# Fitting a nanobody to a winged helix-turn-helix domain

How can one small binding surface satisfy acidic, basic and greasy side chains that lie close together? That is the problem posed by this site on a bacterial winged helix-turn-helix domain-containing protein, where strands and loops mix all three. The binder is a nanobody of 116 residues, numbered sequentially along the chain, as is the target. Nothing here is measured: every structure and outcome is a computed prediction.

Target sequence: MPNLVFTPVPHGTVYDAKILSFCYYQAHKVSEIAEYLGVSDSTYFRKQVLENLAENQYLERSKVLRAVYYKTNPKMVRIQ

Starting nanobody: QVQLVESGGGLVQPGGRLRLSCAASGFTSGIFFMQWYRQSPGTERELVAAIRIRYGDADYGDSVKGRFTISRDNAKTTVYLEMNSLKPEDTATYYCSALINWENYWGRGTQVTVSS

Folding the sequences together gives this model.
Amino acid sequence: MPNLVFTPVPHGTVYDAKILSFCYYQAHKVSEIAEYLGVSDSTYFRKQVLENLAENQYLERSKVLRAVYYKTNPKMVRIQ
Amino acid sequence: QVQLVESGGGLVQPGGRLRLSCAASGFTSGIFFMQWYRQSPGTERELVAAIRIRYGDADYGDSVKGRFTISRDNAKTTVYLEMNSLKPEDTATYYCSALINWENYWGRGTQVTVSS
Repeated sequence: MPNLVFTPVPHGTVYDAKILSFCYYQAHKVSEIAEYLGVSDSTYFRKQVLENLAENQYLERSKVLRAVYYKTNPKMVRIQ
Repeated sequence: QVQLVESGGGLVQPGGRLRLSCAASGFTSGIFFMQWYRQSPGTERELVAAIRIRYGDADYGDSVKGRFTISRDNAKTTVYLEMNSLKPEDTATYYCSALINWENYWGRGTQVTVSS
């Protein structure tokens, strides 16, 4: 996973850097991101962490059949 | 240019089996998903199956779950749709699509007809 440089996310969390690195080369399900971070797949995690990153365009979100996937927007980050 | 070429369609009796193939070429970015859609005359396209190309995990529409299987080759450029226990209502044009940077690319389709 790459080390990334990015502008601090408005209302960001300590998870932002790990999420963006984890999702840089491949889209991941919410459950996979939660497992990678060792956190619960909670309403807080989905709304305050992942959706915040997507609303600020750091993540791109898509629903494929019955799952939501996130991938890091390469325009918002640089590989160090 | 991204190109998707479907093959394997045909006429089959109810309860029969078919295997569709879709070969992808001409892409410069990694493919996130490859998908099968189907459409009968007078209906909207229905998403049938999707697979994450890198990991190989899949999901299915309710009407085909348990009967259809999507898979990919080792080179991750071709996907297959194995169709079992085919029913007359599975009759449709089947389209392959590739999702690259959240944009869909489409093949020309292959006809599947399930009839006595």

Each candidate mutates the working design, the best nanobody so far, and is compared with it.

## The CDR loops on the target's strands and loops

Is the target predicted to be bound less tightly after F32K and D59Y? Yes, much less tightly. In the starting nanobody, F32 in CDR1 rests against target K71, and D59 in CDR2 against target L65. A lysine facing K71 could be repelled, but the candidate has no reliable pose, and the two mutations cannot be judged separately.

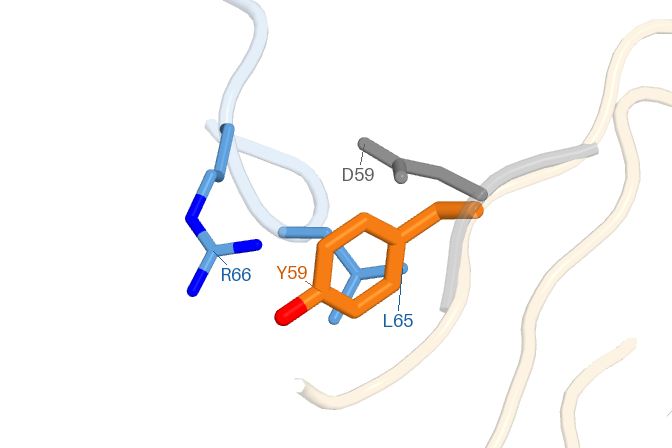
D59Y, overlaid on the earlier pose near target L65 and R66, with the old side chain gray, the new one orange and the target's residues blue. Only one of the repeated predictions is pictured each time, with dashes for its possible hydrogen bonds; the discussion ignores those that don't recur across predictions.

Does F33Y weaken or strengthen predicted binding? It weakens it. F33, in CDR1, lies against target V64 and Y69. The added hydroxyl may be hard to accommodate in this nonpolar contact, although the candidate's placement is too uncertain to show it.

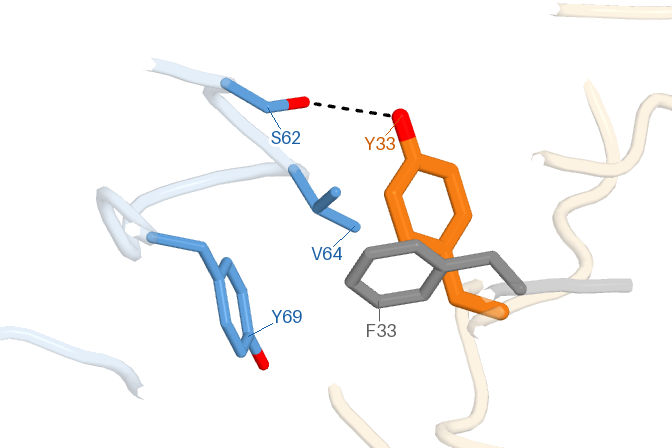
F33Y beside target S62, V64 and Y69.

Is the candidate with F32I and D57K expected to bind worse than the working design? Yes, it is worse. It replaces the ring against target K71 and reverses a CDR2 charge that only grazes target K29. Poorer packing or repulsion between lysines could be responsible, but no dependable pose emerges.

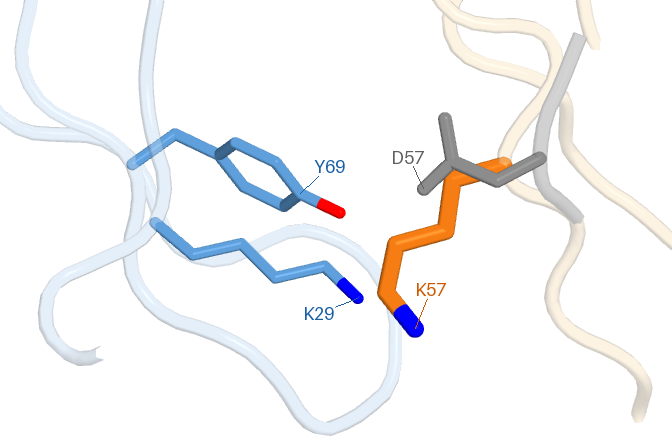
D57K, overlaid on the earlier pose near target K29 and Y69.

Does W102A reduce the nanobody's modelled hold on the target? Yes, the hold is reduced. W102, in CDR3, spreads across target A27, E60, S62 and K71 and hydrogen-bonds to E60. Alanine's new position is unresolved, but a methyl group can replace neither that surface nor that bond.

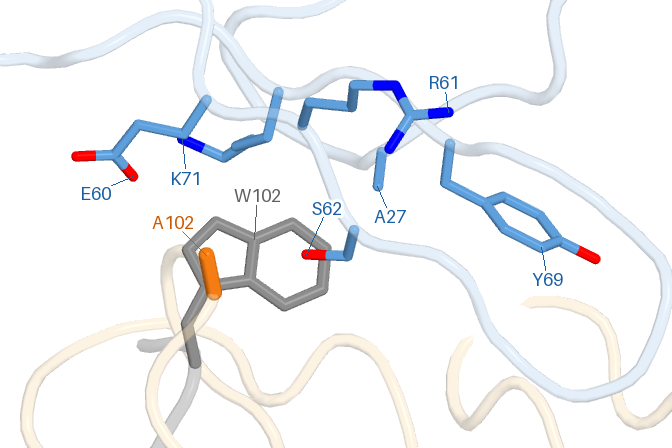
W102A among target A27, E60, S62, Y69 and K71.

Do R52D and Y55L together weaken or strengthen the predicted grip? They weaken it greatly. In CDR2, R52 forms a salt bridge with target E32 and leans on target Y69, despite the like charge of target K29 nearby. Its neighbour Y55 covers target Q26 and H28. An acid facing E32 and the loss of a ring are both plausible costs, with no trustworthy pose to distinguish them.

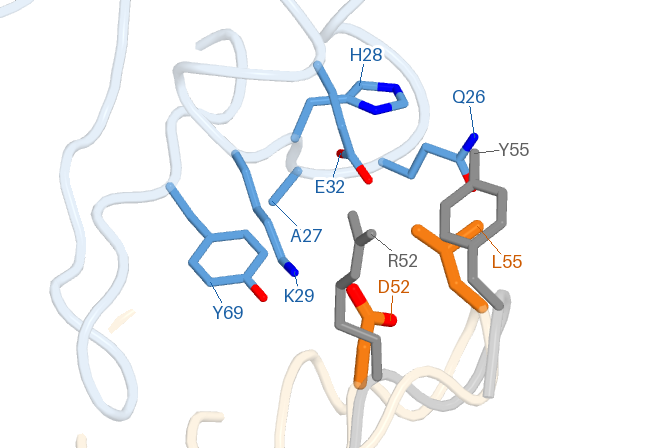
R52D and Y55L near target Q26, H28, K29, E32 and Y69.

Might L99K with W102F be expected to bind more poorly? No, it should bind better. L99, in CDR3, has no lasting target contact, whereas K99 forms a salt bridge with target E60 and touches target S62. F102 covers a different patch from tryptophan, lying on target E60 and N73 with a backbone hydrogen bond to E60.

Elsewhere, binder F33 reaches target A27, binder Y55 hydrogen-bonds to target H28, and binder R52 meets target Q26 and is no longer close to target K29. The whole interface seems to resettle, so the credit belongs to the pair. Both mutations enter the working design.

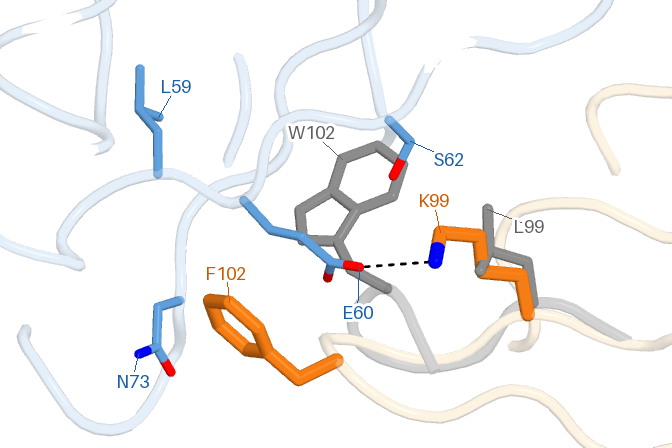
W102F and L99K near target L59, E60, S62 and N73, with the old binder overlaid on the new pose.

## Around target V64 and P74

Is the target predicted to be bound less tightly after Q35F? No, much more tightly. Q35, in CDR1, makes no consistent contact, while F35 packs against target V64. Covering that greasy strand residue with a nonpolar ring probably explains the gain. The working design now carries F35 as well.

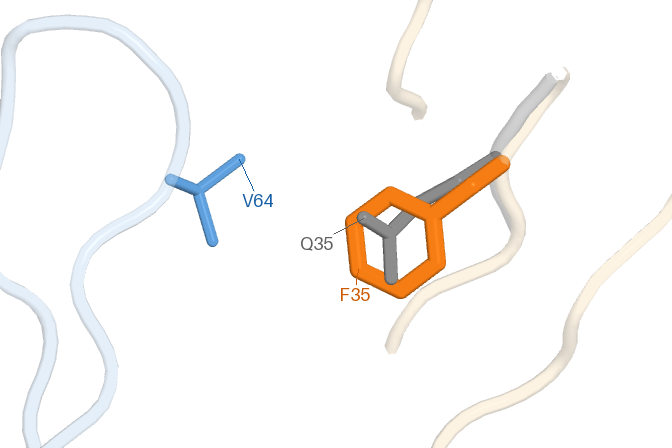
Q35F beside target V64.

Does N101Y weaken or strengthen modelled binding? Neither; it stays about the same. At this CDR3 position, asparagine and tyrosine both rest on target P74. The larger side chain finds no new partner, and N101 stays.

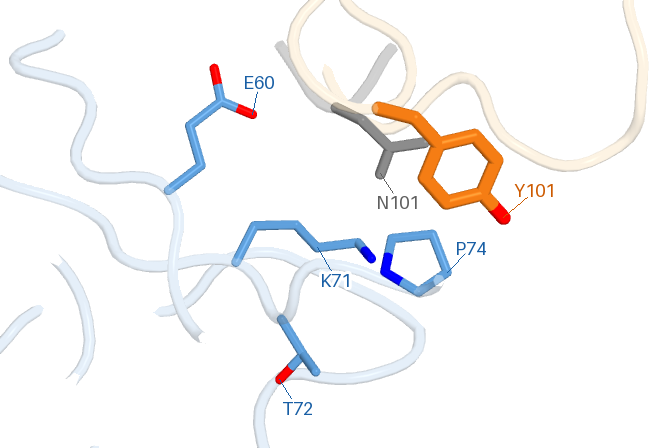
N101Y near target E60, K71, T72 and P74.

Is the F102L candidate predicted to bind worse than the working design? Yes, far worse. Leucine still touches target E60 and N73, but the backbone hydrogen bond to E60 disappears, and binder N101 leaves target P74. Together with the alanine result, this suggests that an aromatic ring helps seat CDR3 in a way that greasiness alone does not.

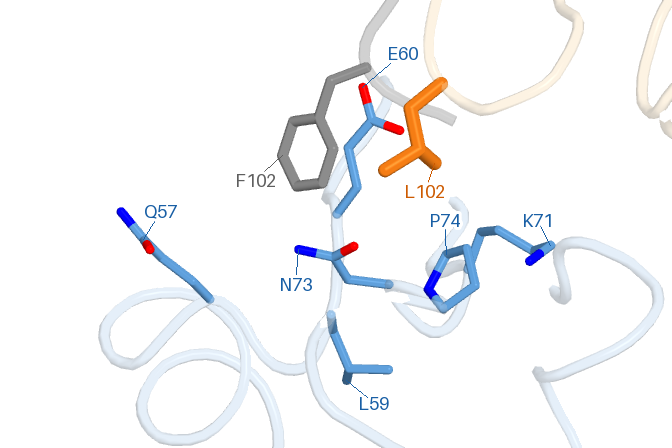
F102L among target L59, E60, K71, N73 and P74.

## Around target Q26, E32 and K71

Do F32A and F102D reduce the computed hold on the target? Yes, sharply. In the working design, F32 lies on target A27 and K71 and makes a backbone hydrogen bond to target Q26; alanine keeps none of this. D102 gains a salt bridge with K71 but brings its charge close to target E60, and the ring's packing is gone.

Binder F33, R52 and R54 also lose contacts with the target's Y25–A27 loop. Binder D57 pairs with target K29, though R52 again nears that lysine. The new salt bridges apparently cannot pay for the combined losses.

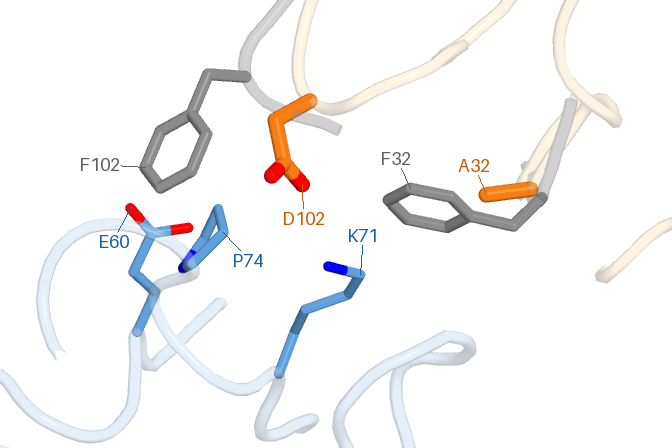
F102D and F32A near target E60, K71 and P74, with the old binder overlaid on the new pose.

Do R52Y and Y55R weaken or strengthen the predicted grip? They weaken it severely. Y52 retains arginine's contact with target Y69 and its hydrogen bond to the backbone of target A27, while R55 takes over the salt bridge to target E32. However, Y55's contacts with target Q26 and H28 vanish, and binder F32 and R54 also lose Q26. Preserving the charge pair seems insufficient when the hold on this loop slips.

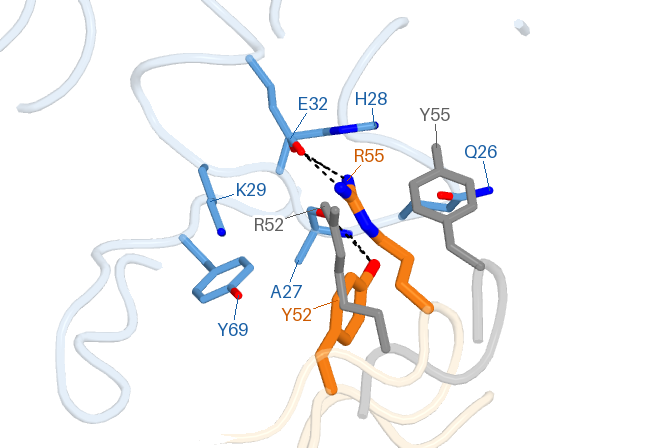
R52Y and Y55R around target Q26, A27, H28, E32 and Y69.

Might F32Q be expected to bind more poorly? Yes, poorer binding is expected. Glutamine keeps the backbone hydrogen bond to target Q26 and the contact with target K71, but no longer covers target A27. This lone mutation suggests that the ring's nonpolar surface matters, consistent with the earlier candidates that removed it.

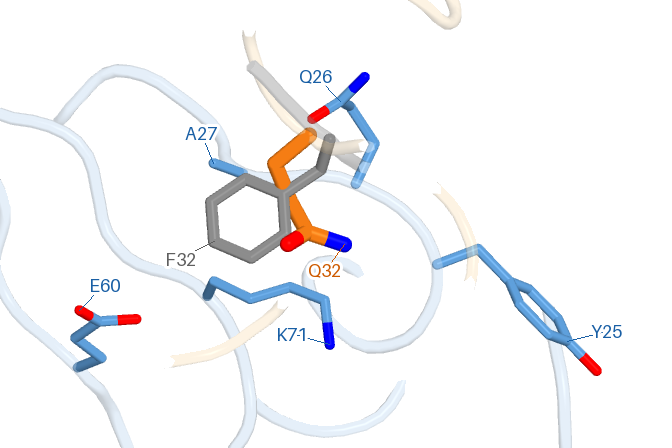
F32Q near target Q26, A27 and K71.

Is the target predicted to be bound less tightly after R52K and I53Y? Yes, far less tightly. Lysine keeps the charge but lacks arginine's flat, branched tip, which can serve target E32 and the A27 backbone at once. Tyrosine adds bulk in CDR2, where I53 only brushes target Q26. Without a credible pose, either mutation could be the cause.

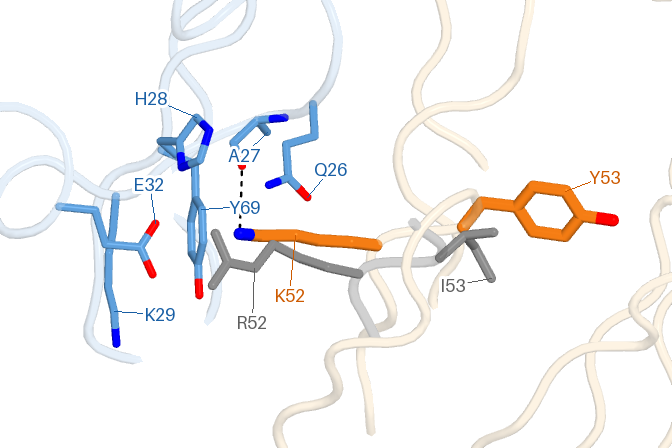
R52K and I53Y near target Q26, A27, E32 and Y69.

## The target's V64–R66 stretch

Does D59Y alone weaken or strengthen predicted binding? It weakens it greatly. In the working design, D59 touches target L65 and forms a salt bridge with target R66. Tyrosine keeps the L65 contact and adds a hydrogen bond to target Y69, but cannot pair with R66, and binder D62 loses its bridge to R66 too. A like-charge encounter between binder K65 and R66 also disappears, yet losing the acidic partners appears to matter more.

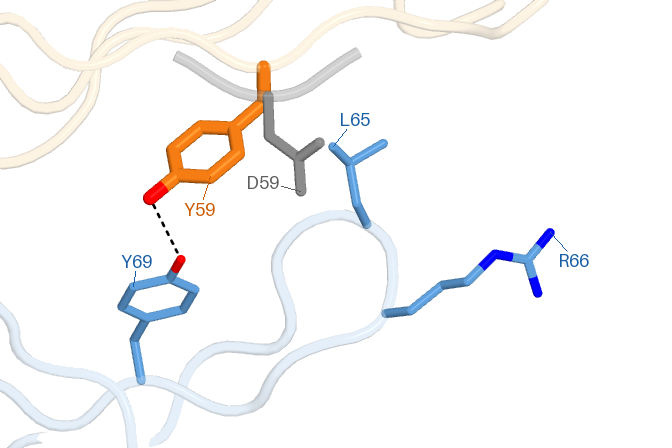
D59Y beside target L65, R66 and Y69.

Is the F35H candidate expected to bind worse than the working design? Yes, much worse. Histidine hardly reaches target V64, which phenylalanine packs against. Like glutamine, it is probably too polar for this spot, and its ring is also smaller.

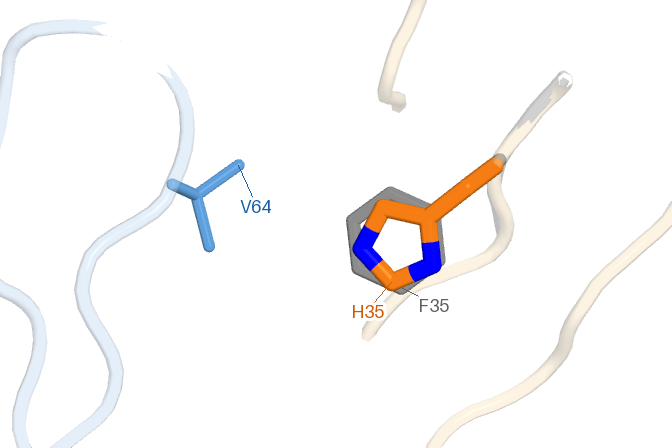
F35H beside target V64.

## CDR2 and CDR3 on either side of the site

Do Y55Q and N101D reduce the modelled hold on the target? Yes, the hold is reduced. Q55 hydrogen-bonds to target Q26 but gives up target H28, while D101 stays on target P74 and adds a salt bridge with target K71. Binder F32 loses its backbone bond to Q26, and binder R52 comes close to target K29. The new polar contacts seem not to offset these changes, though neither mutation is tested alone.

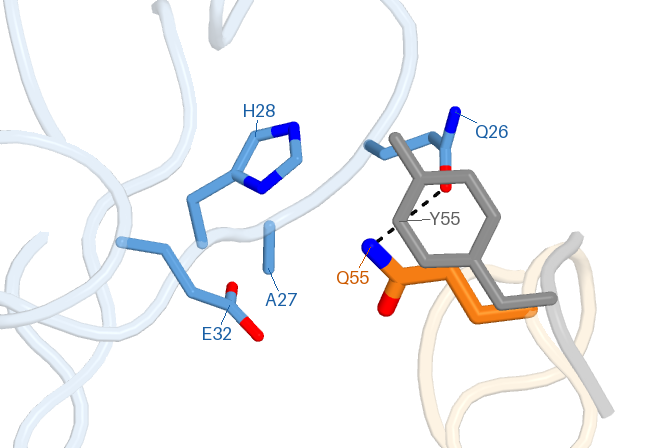
Y55Q near target Q26, A27, H28 and E32.

Does I100T weaken or strengthen the predicted grip? It strengthens it greatly. I100, in CDR3, has no persistent target contact, and threonine only skims target E60, so direct contacts explain little. Next door, however, binder N101 gains hydrogen bonds to E60 and to the backbone of target T72. The smaller, polar residue may let the loop settle more favorably. T100 joins the working design.

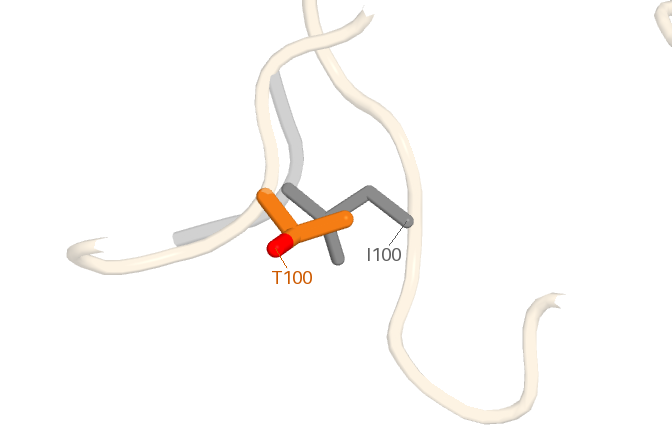
I100T, with no target residue close enough to be drawn.

## What the target asks of a binder

The best design carries Q35F, L99K, I100T and W102F. It is predicted to bind far better than the starting nanobody, with a confidently modelled interface.

Final nanobody: QVQLVESGGGLVQPGGRLRLSCAASGFTSGIFFMFWYRQSPGTERELVAAIRIRYGDADYGDSVKGRFTISRDNAKTTVYLEMNSLKPEDTATYYCSAKTNFENYWGRGTQVTVSS

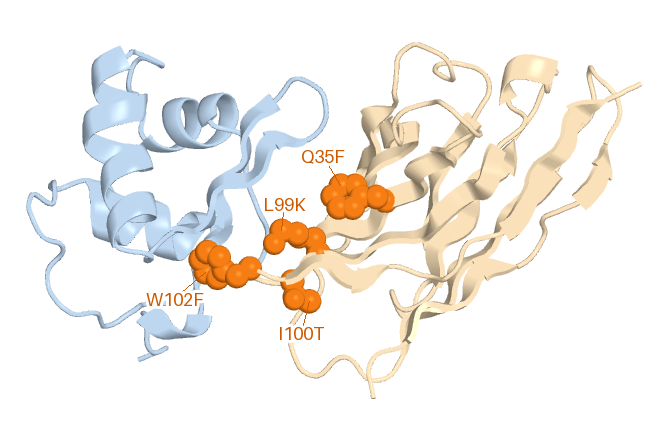
The whole final complex, with the target pale blue, the binder pale orange and the side chains that differ from the start as orange spheres.

The predictions favor phenylalanines at binder positions 32, 33 and 35, covering target A27, V64, Y69 and the side chain of K71. In CDR3, they favor K99 paired with target E60, together with an aromatic ring at 102. Between these, threonine suits position 100, with N101 hydrogen-bonding to target E60, K71 and T72.

In CDR2, the favored arrangement keeps R52 against target E32 and the A27 backbone, and Y55 across target Q26 and H28, although these positions are only tested in paired mutations. Binder D59 lies on target L65, with D62 supplying an acid for target R66.

The predictions argue against polar replacements for the CDR1 phenylalanines, a non-aromatic residue at 102, and tyrosine in place of the acid at 59. They also discourage giving up established packing for a new salt bridge or hydrogen bond, a trade that repeatedly accompanies weaker computed binding.